A phenylalanine on a helix of TorD, a cytoplasmic chaperone from Bacillaceae, marked the site: in the starting complex, aromatic side chains and a methionine from a nanobody gathered around its ring. All structures and effects on binding described here were computed, and none was tested experimentally.

Target sequence: MQMIDQKVDTQLDTEQIEIHMARKSFYQLFHLLLSKPFTLETYKEIQEGGNIEGLLDLDQGGKLLYDFFKSEHIEESLQLARDDYFRLFIGPYSLPAPPWESVYRGKEHALFDFPTFEVRQLFQQFGLEIEKKPNQHVEAEDHIAFELEFMILLIEKTLQEKNEKTRRTLLMGQKDMVDKHLALWMPQFTGDIKNNASSTLFLGIADLLDGFIKFDSQVLNELLS

Starting nanobody: EVQLLESGGGEVQPGGSLRLSCAASGFTFSDYDMSWYRQAPGKQREWVSHIDDEGEIYYAESVKGRFTISRDNAKNTLYLQMSSLRAEDTAVYYCARVRSSIVMTIDVWGQGTLVTVKP

Co-folded model of the target and the binder:
């Protein structure tokens, strides 16, 4: 009689893989657009390699992003997007669209409030931490780029994980980030972008991002049901 | 002991020129992005220009064509060449070190140098 080594492993089916790949692609897009100023090289790579035609089918935000990537005035469009990036997200306090959860949800409207420590704890639960280098200031884990990167990393782990129980734990971590963090400040953050941006890039991001986070919360509910 | 020390400020007539310098010490200068910011009396500090660790350059619309940012990695020095100066350019100018990793954030400020454009 064969020894029954009960693998709790199940493979994701084709539909599940496609769902996670699509989710990862959106988080990667937002991470790319919100983490660093946009370059001509990145612009051309998305224009040539991405399915930007699908953006037209999403919503007004998708249409604005499509218009940005199809602009006949590339240099002018890039300059507006770069100006928005540096004006909105980089600099001293009183930014037009501060990219940290704690600024919107903390009692002091400042960095290193309870949302920062909640996100740090969530990172630690999954063995993640921000890389520290000598002579660098402490990073706040609740910056939009880190919250988005957490999602990207956990989706990648979900796609590779064969153990069903471990995969469910990874999905619960994703749901916690979405429902207890991202969704709670995206309306205010995207509202600030919309009220202060001049470029179709950031106007499009502002319209699309909040809706995507709400949609992904429902996808995660279904995946965990 | 990371330090940024600005110099080169002063008084100048409209249309004049100044060159600001920012001497950096205590870190590997070539590994970081660098920026200039300014703060006019009674206003919030605003971004002026940025140069990344690979030499890509960015300007605020208000200074584009009049200001030139550059860096000398061998001398650990950031520069801002200002020309066609206007009264609205009057401000304290700050050098800033910017992390060039996944997240772009300012982690070190200089003490500032005053530029005054006399009406």
């Amino acid at each position: 009689m064969q020894m029954i080594d009960q693998k709790v492993d199940t493979q994701l089916d084709t539909e599940q893989i496609e769902i996670h790949m699509a989710r990862k692609s959106f988080y990667q897009l937002f991470h790319l657009l919100l983490s660093k100023p946009f370059t001509l090289e990145t612009y051309k790579e998305i224009q040539e390699g991405g399915n930007i035609e699908g953006l037209l089918d999403l919503d007004q935000g998708g249409k604005l992003l499509y218009d940005f990537f199809k602009s006949e005035h590339i240099e002018e469009s890039l300059q507006l997007a770069r100006d928005d990036y540096f004006r909105l997200f980089i600099g001293p306090y009183s930014l037009p669209a501060p990219p940290w959860e704690s600024v919107y949800r903390g009692k002091e409207h400042a960095l290193f409030d309870f949302p920062t420590f909640e996100v740090r704890q969530l990172f630690q639960q999954f063995g993640l931490e921000i890389e520290k280098k000598p002579n660098q200031h402490v990073e706040a884990e609740d910056h939009i780029a880190f919250e988005l990167e957490f999602m990207i990393l956990l989706i990648e782990k979900t796609l590779q994980e064969k153990n069903e129980k471990t995969r469910r734990t990874l999905l619960m971590g994703q749901k916690d980030m979405v429902d207890k963090h991202l969704a709670l400040w995206m309306p205010q953050f995207t509202g600030d972008i919309k009220n202060n941006a001049s470029s179709t890039l950031f106007l499009g991001i502002a319209d699309l991002l909040d809706g995507f986070i709400k949609f992904d919360s429902q996808v995660l509910n279904e995946l965990l049901s | 002991e990371v330090q940024l020390l600005e110099s080169g400020g002063g008084e100048v007539q409209p249309g004049g020129s100044l060159r600001l310098s920012c001497a950096a010490s205590g870190f590997t200068f070539s590994d970081y992005d660098m920026s200039w910011y300014r703060q006019a009396p009674g206003k919030q500090r605003e971004w002026v220009s940025h140069i990344d660790d690979e030499g890509e350059i960015y300007y605020a619309e208000s200074v584009k064509g009049r200001f030139t940012i550059s860096r000398d990695n061998a001398k650990n020095t950031l520069y801002l060449q200002m020309s066609s100066l206007r009264a609205e350019d009057t401000a304290v100018y700050y050098c800033a070190r910017v992390r060039s990793s996944i997240v772009m954030t300012i982690d070190v400020w200089g003490q500032g140098t005053l530029v005054t454009v006399k009406p």

Residues are numbered sequentially along each chain, without an antibody numbering scheme, making that phenylalanine the target's Phe86. Each mutant was built from and compared with the reference, the best nanobody so far.

The first mutant changed tyrosine 59 to aspartate in CDR2, where the backbone hydrogen-bonded to the target's Gln79. With this mutation, recognition was predicted to improve, and the mutant became the reference. Asp59 kept the backbone bond, while the nanobody's Arg97 lost its bond to target Asn135. These contacts did not explain the gain.

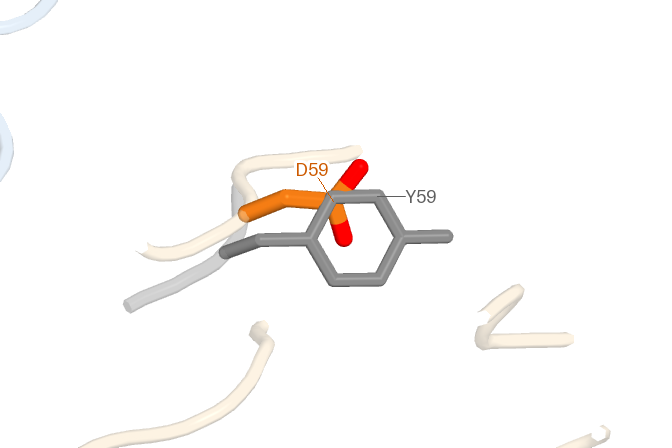
Tyrosine 59 to aspartate, with the old side chain gray and the new one orange; target residues, blue in close-ups, are too distant to appear here. Dashes in these pictures mark polar contacts in a single prediction; a bond that most other predictions lack is treated as absent in the text.

In CDR3, valine 103 to aspartate was paired with aspartate 107 to glutamate. The valine had rested against the target's His143 and Phe146, and the aspartate against its His137. The pair was flagged as probably far looser than the reference, and no reliable pose emerged. Burying a charge beside aromatic rings may have been costly, though neither mutation was tried alone.

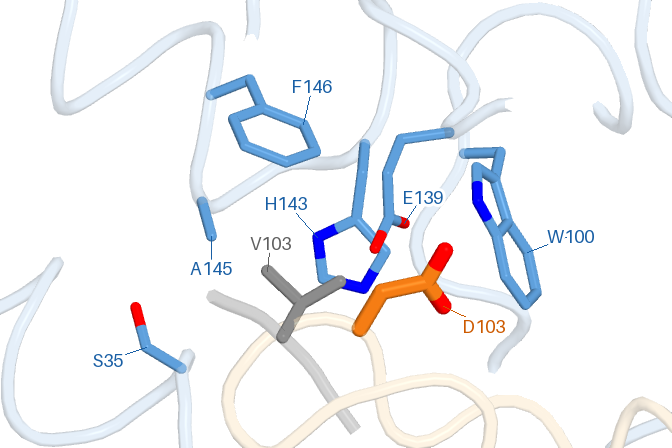
Valine 103 to aspartate, laid onto the reference pose near target His143, Ala145 and Phe146.

Threonine 105 to isoleucine altered a CDR3 residue that only grazed the target's Trp100. This amounted to a large downgrade in predicted binding. The mutant could not be placed with confidence, perhaps because a bulkier side chain without a hydroxyl fitted poorly near target Glu139.

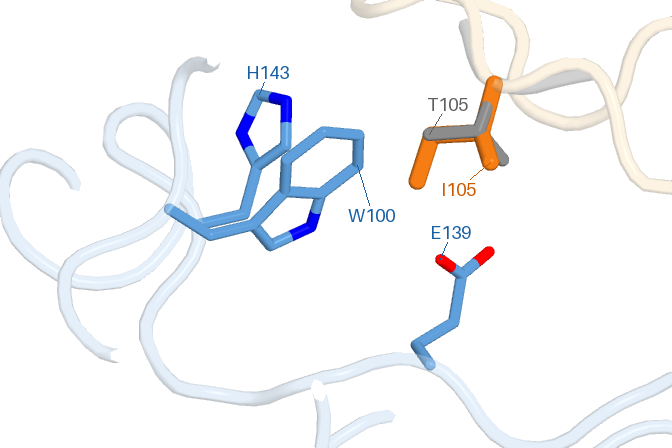
Threonine 105 to isoleucine, laid onto the reference pose near target Trp100, Glu139 and His143.

Tyrosine 58 to phenylalanine came with aspartate 107 to tyrosine. The CDR2 tyrosine had lain against the target's Pro37, Arg82 and Phe86, and the aspartate against its His137. The computed outcome, relative to the reference, was a large loss. With no dependable pose, the contacts could not show which mutation was responsible.

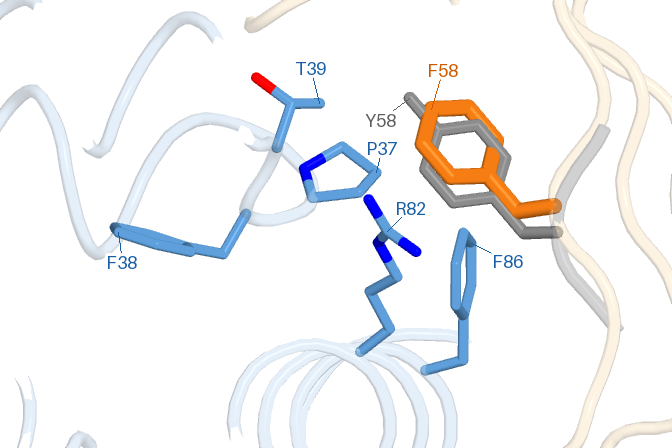
Tyrosine 58 to phenylalanine, with target Pro37, Arg82 and Phe86.

The next mutant combined serine 100 to aspartate with isoleucine 102 to serine in CDR3. The backbone of Ser100 had bonded to the target's Lys36, and Ile102 had touched its Phe146. With both mutations made, recognition was expected to improve, and both were carried forward. Asp100 formed a salt bridge with Lys36, and Ser102 still reached Phe146, although some packing elsewhere was lost. Pairing opposite charges plausibly helped, but the two mutations were not separated.

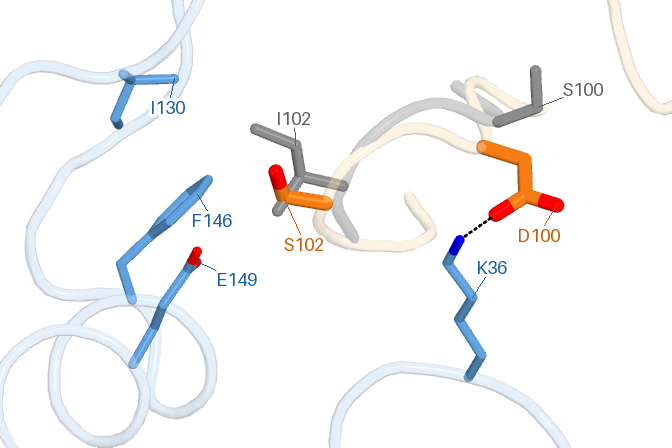
Serine 100 to aspartate and isoleucine 102 to serine, with target Lys36, Phe146 and Glu149.

Glutamate 56 to glutamine was tried with serine 101 to leucine. The CDR2 glutamate had brushed the target's Arg82, while the CDR3 serine had hydrogen-bonded to target Glu139 and, through its backbone, to target Lys36. This mutant was flagged as probably looser than the reference. Gln56 made no lasting contact, and Leu101 leaned on target Lys133 with both bonds gone. Trading hydrogen bonds for a greasy contact may have suited this charged patch poorly.

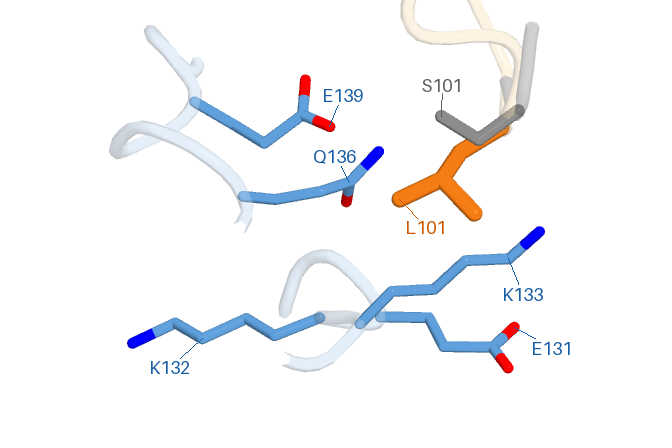
Serine 101 to leucine, with target Lys133, Gln136 and Glu139.

Tyrosine 58 to phenylalanine returned, now with threonine 105 to serine. In the reference, the tyrosine met the target's Arg82 and Phe86, and the threonine skimmed its Trp100. The pair counted as an upgrade to modelled binding and entered the reference. Phe58 added contacts with target Pro37 and Thr39, while Ser105 settled against Trp100 and hydrogen-bonded to target Glu139. Elsewhere, the nanobody's Asp100 lost its salt bridge.

A preference for a small polar residue at position 105 would fit both serine and isoleucine, though the credit here could not be divided. The result also suggested that tyrosine at 107 had been the trouble in the earlier Phe58 mutant.

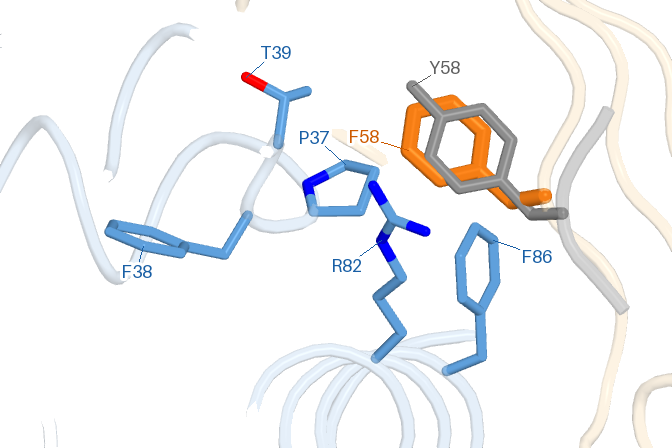
Tyrosine 58 to phenylalanine, with target Pro37, Thr39, Arg82 and Phe86.

Arginine 99 to leucine replaced a CDR3 residue that lay along the target's Gln136 and Glu139, formed a salt bridge with the latter, and bonded to the backbone of target His137 and Val138. Against the reference, the predicted outcome was a loss. Leucine preserved the packing but none of the polar bonds, suggesting that this target loop needed arginine's hydrogen-bond donors or charge.

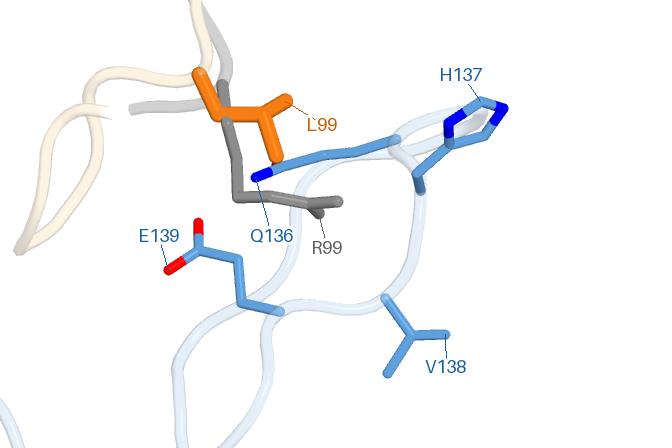
Arginine 99 to leucine, with target Gln136, His137, Val138 and Glu139.

Glutamate 56 to aspartate shortened a side chain that by then lightly touched the target's Thr39. With this change, recognition was predicted to deteriorate. Asp56 kept the charge but had no stable partner. Reach may have mattered, although so faint a contact offered little explanation.

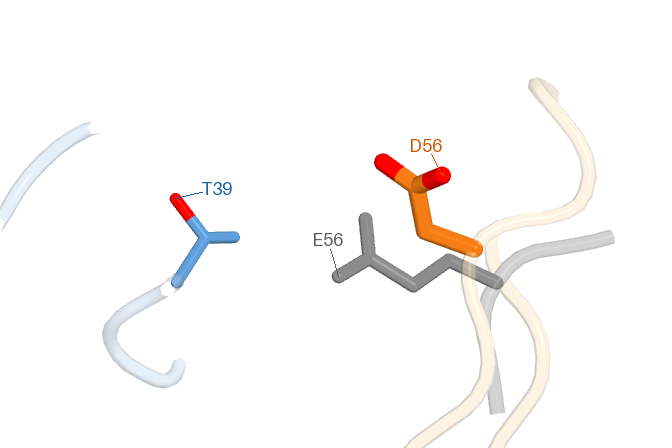
Glutamate 56 to aspartate, with target Thr39.

Serine 102 to tyrosine accompanied aspartate 107 to leucine. The serine had just reached the target's Ser35 and Ala145, while the aspartate touched target His137 and bonded to it through the nanobody backbone. Binding was flagged as probably far weaker than for the reference, and the pose was uncertain. Crowding at 102 or lost polarity at 107 could each have contributed.

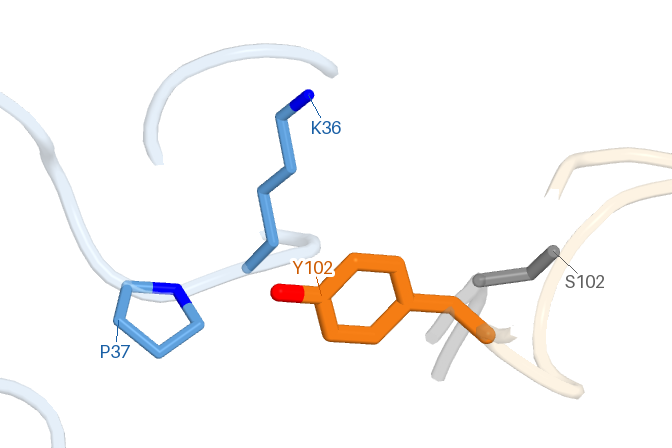
Serine 102 to tyrosine, with target Lys36 and Pro37.

Valine 98 to phenylalanine enlarged a CDR3 residue that had no persistent contact with the target. It was an upgrade to predicted binding and joined the reference. Phe98 pressed against target Ile90, which the nanobody's Met104 no longer touched, and the nanobody's Ser101 and Asp107 gained hydrogen bonds to target Glu139 and the His137 backbone, respectively. The ring probably reached a hydrophobic surface that valine was too short to cover.

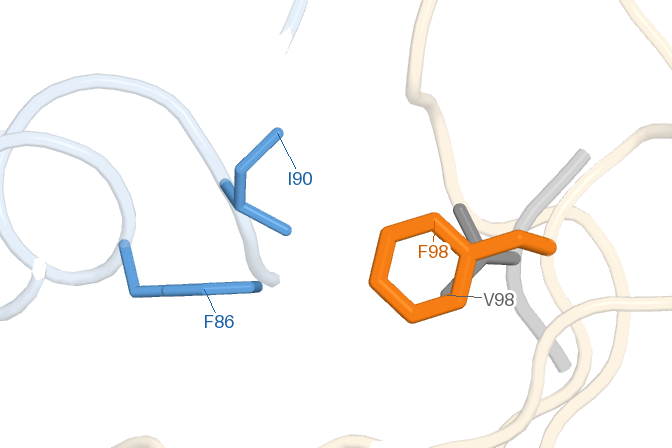
Valine 98 to phenylalanine, with target Phe86 and Ile90.

Phenylalanine 98 to leucine then exchanged the ring lying on target Ile90 for a branched side chain. Compared with the reference, the computed outcome was a loss. Leu98 held no steady contact, although the nanobody's Arg99 gained a salt bridge with target Glu139. As with valine, hydrophobicity apparently was not enough without the ring's reach or shape.

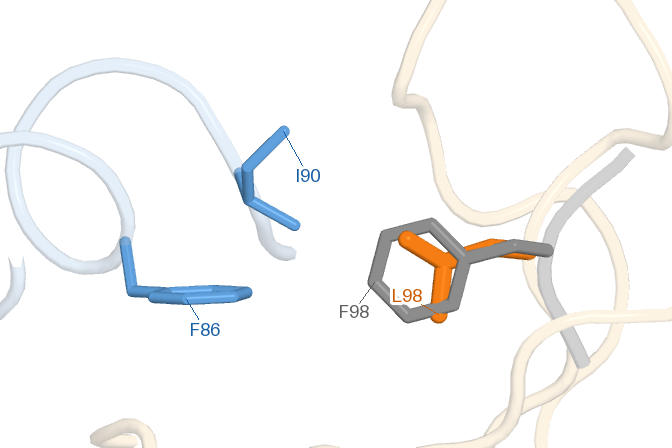
Phenylalanine 98 to leucine, with target Phe86 and Ile90.

Arginine 97 to tyrosine was combined with aspartate 107 to glutamine. These CDR3 residues had hydrogen-bonded to the target backbone at Asn135 and His137, respectively. With both replaced, recognition was expected to deteriorate sharply. Gln107 kept the His137 bond and added contacts with target Gln136 and Glu139, but Tyr97 scarcely met the loop, and the nanobody's Arg99 lost part of its hold there. The new contacts may not have compensated for weakening the arginines' grip.

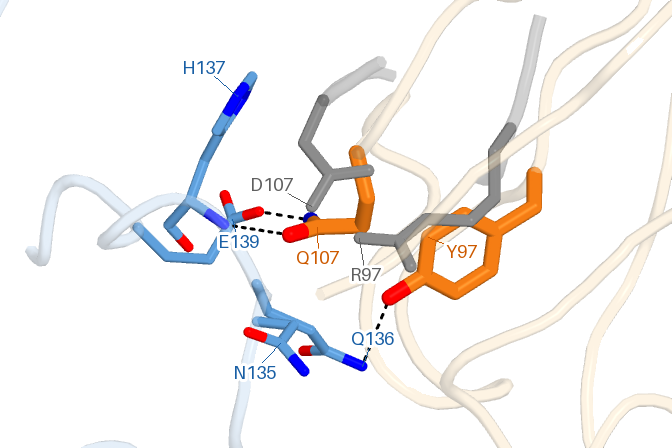
Arginine 97 to tyrosine and aspartate 107 to glutamine, with target Asn135, Gln136, His137 and Glu139.

Arginine 97 to asparagine was paired with valine 108 to leucine. The arginine had bonded to the backbone of target Asn135, while the CDR3 valine had no regular target partner. The mutant was flagged as probably looser than the reference. Neither new residue engaged the target steadily, and the nanobody's Gly26 also lost its bond to Asn135, despite new bonds elsewhere. As with tyrosine, losing arginine's long, flexible hydrogen-bond donor was a plausible cause, though never an isolated one.

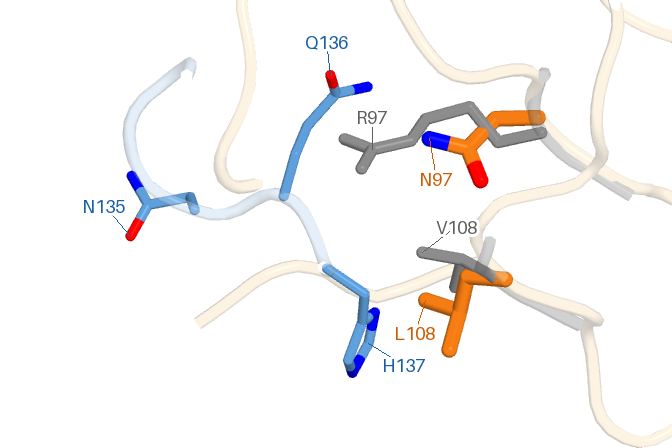
Arginine 97 to asparagine and valine 108 to leucine, with target Asn135, Gln136 and His137.

The best design overall was the mutant that introduced Phe98, which also carried Phe58, Asp59, Asp100, Ser102 and Ser105. It was predicted to bind far better than the starting nanobody, with a confidently modelled interface.

Final nanobody: EVQLLESGGGEVQPGGSLRLSCAASGFTFSDYDMSWYRQAPGKQREWVSHIDDEGEIFDAESVKGRFTISRDNAKNTLYLQMSSLRAEDTAVYYCARFRDSSVMSIDVWGQGTLVTVKP

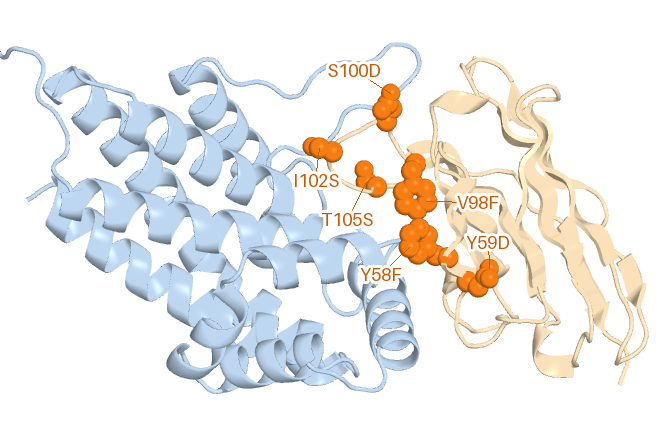
The final complex, with the target pale blue, the nanobody pale orange, and side chains that differ from the start as orange spheres.

Against the target's Pro37, Phe86 and Ile90, the predictions favored aromatic and hydrophobic cover from the nanobody's Trp47, His50, Phe58, Phe98, Met104 and Ile106, with its Val103 against target Phe146. Along the target loop from Lys133 to Glu139, they favored polar partners: arginines at 97 and 99 for the backbone, serines at 101 and 105 near Glu139, and aspartate at 100, which in the final model paired with Lys133.

The predictions argued against leucine at nanobody positions 98 and 99, isoleucine at 105, and shortening Glu56. Less directly, from paired mutations, they discouraged a charge at 103, leucine at 101, a large ring at 102, and replacing Arg97. They also favored keeping Asp107 against target His137: every mutant that replaced it was predicted to bind far worse, although each carried a second mutation.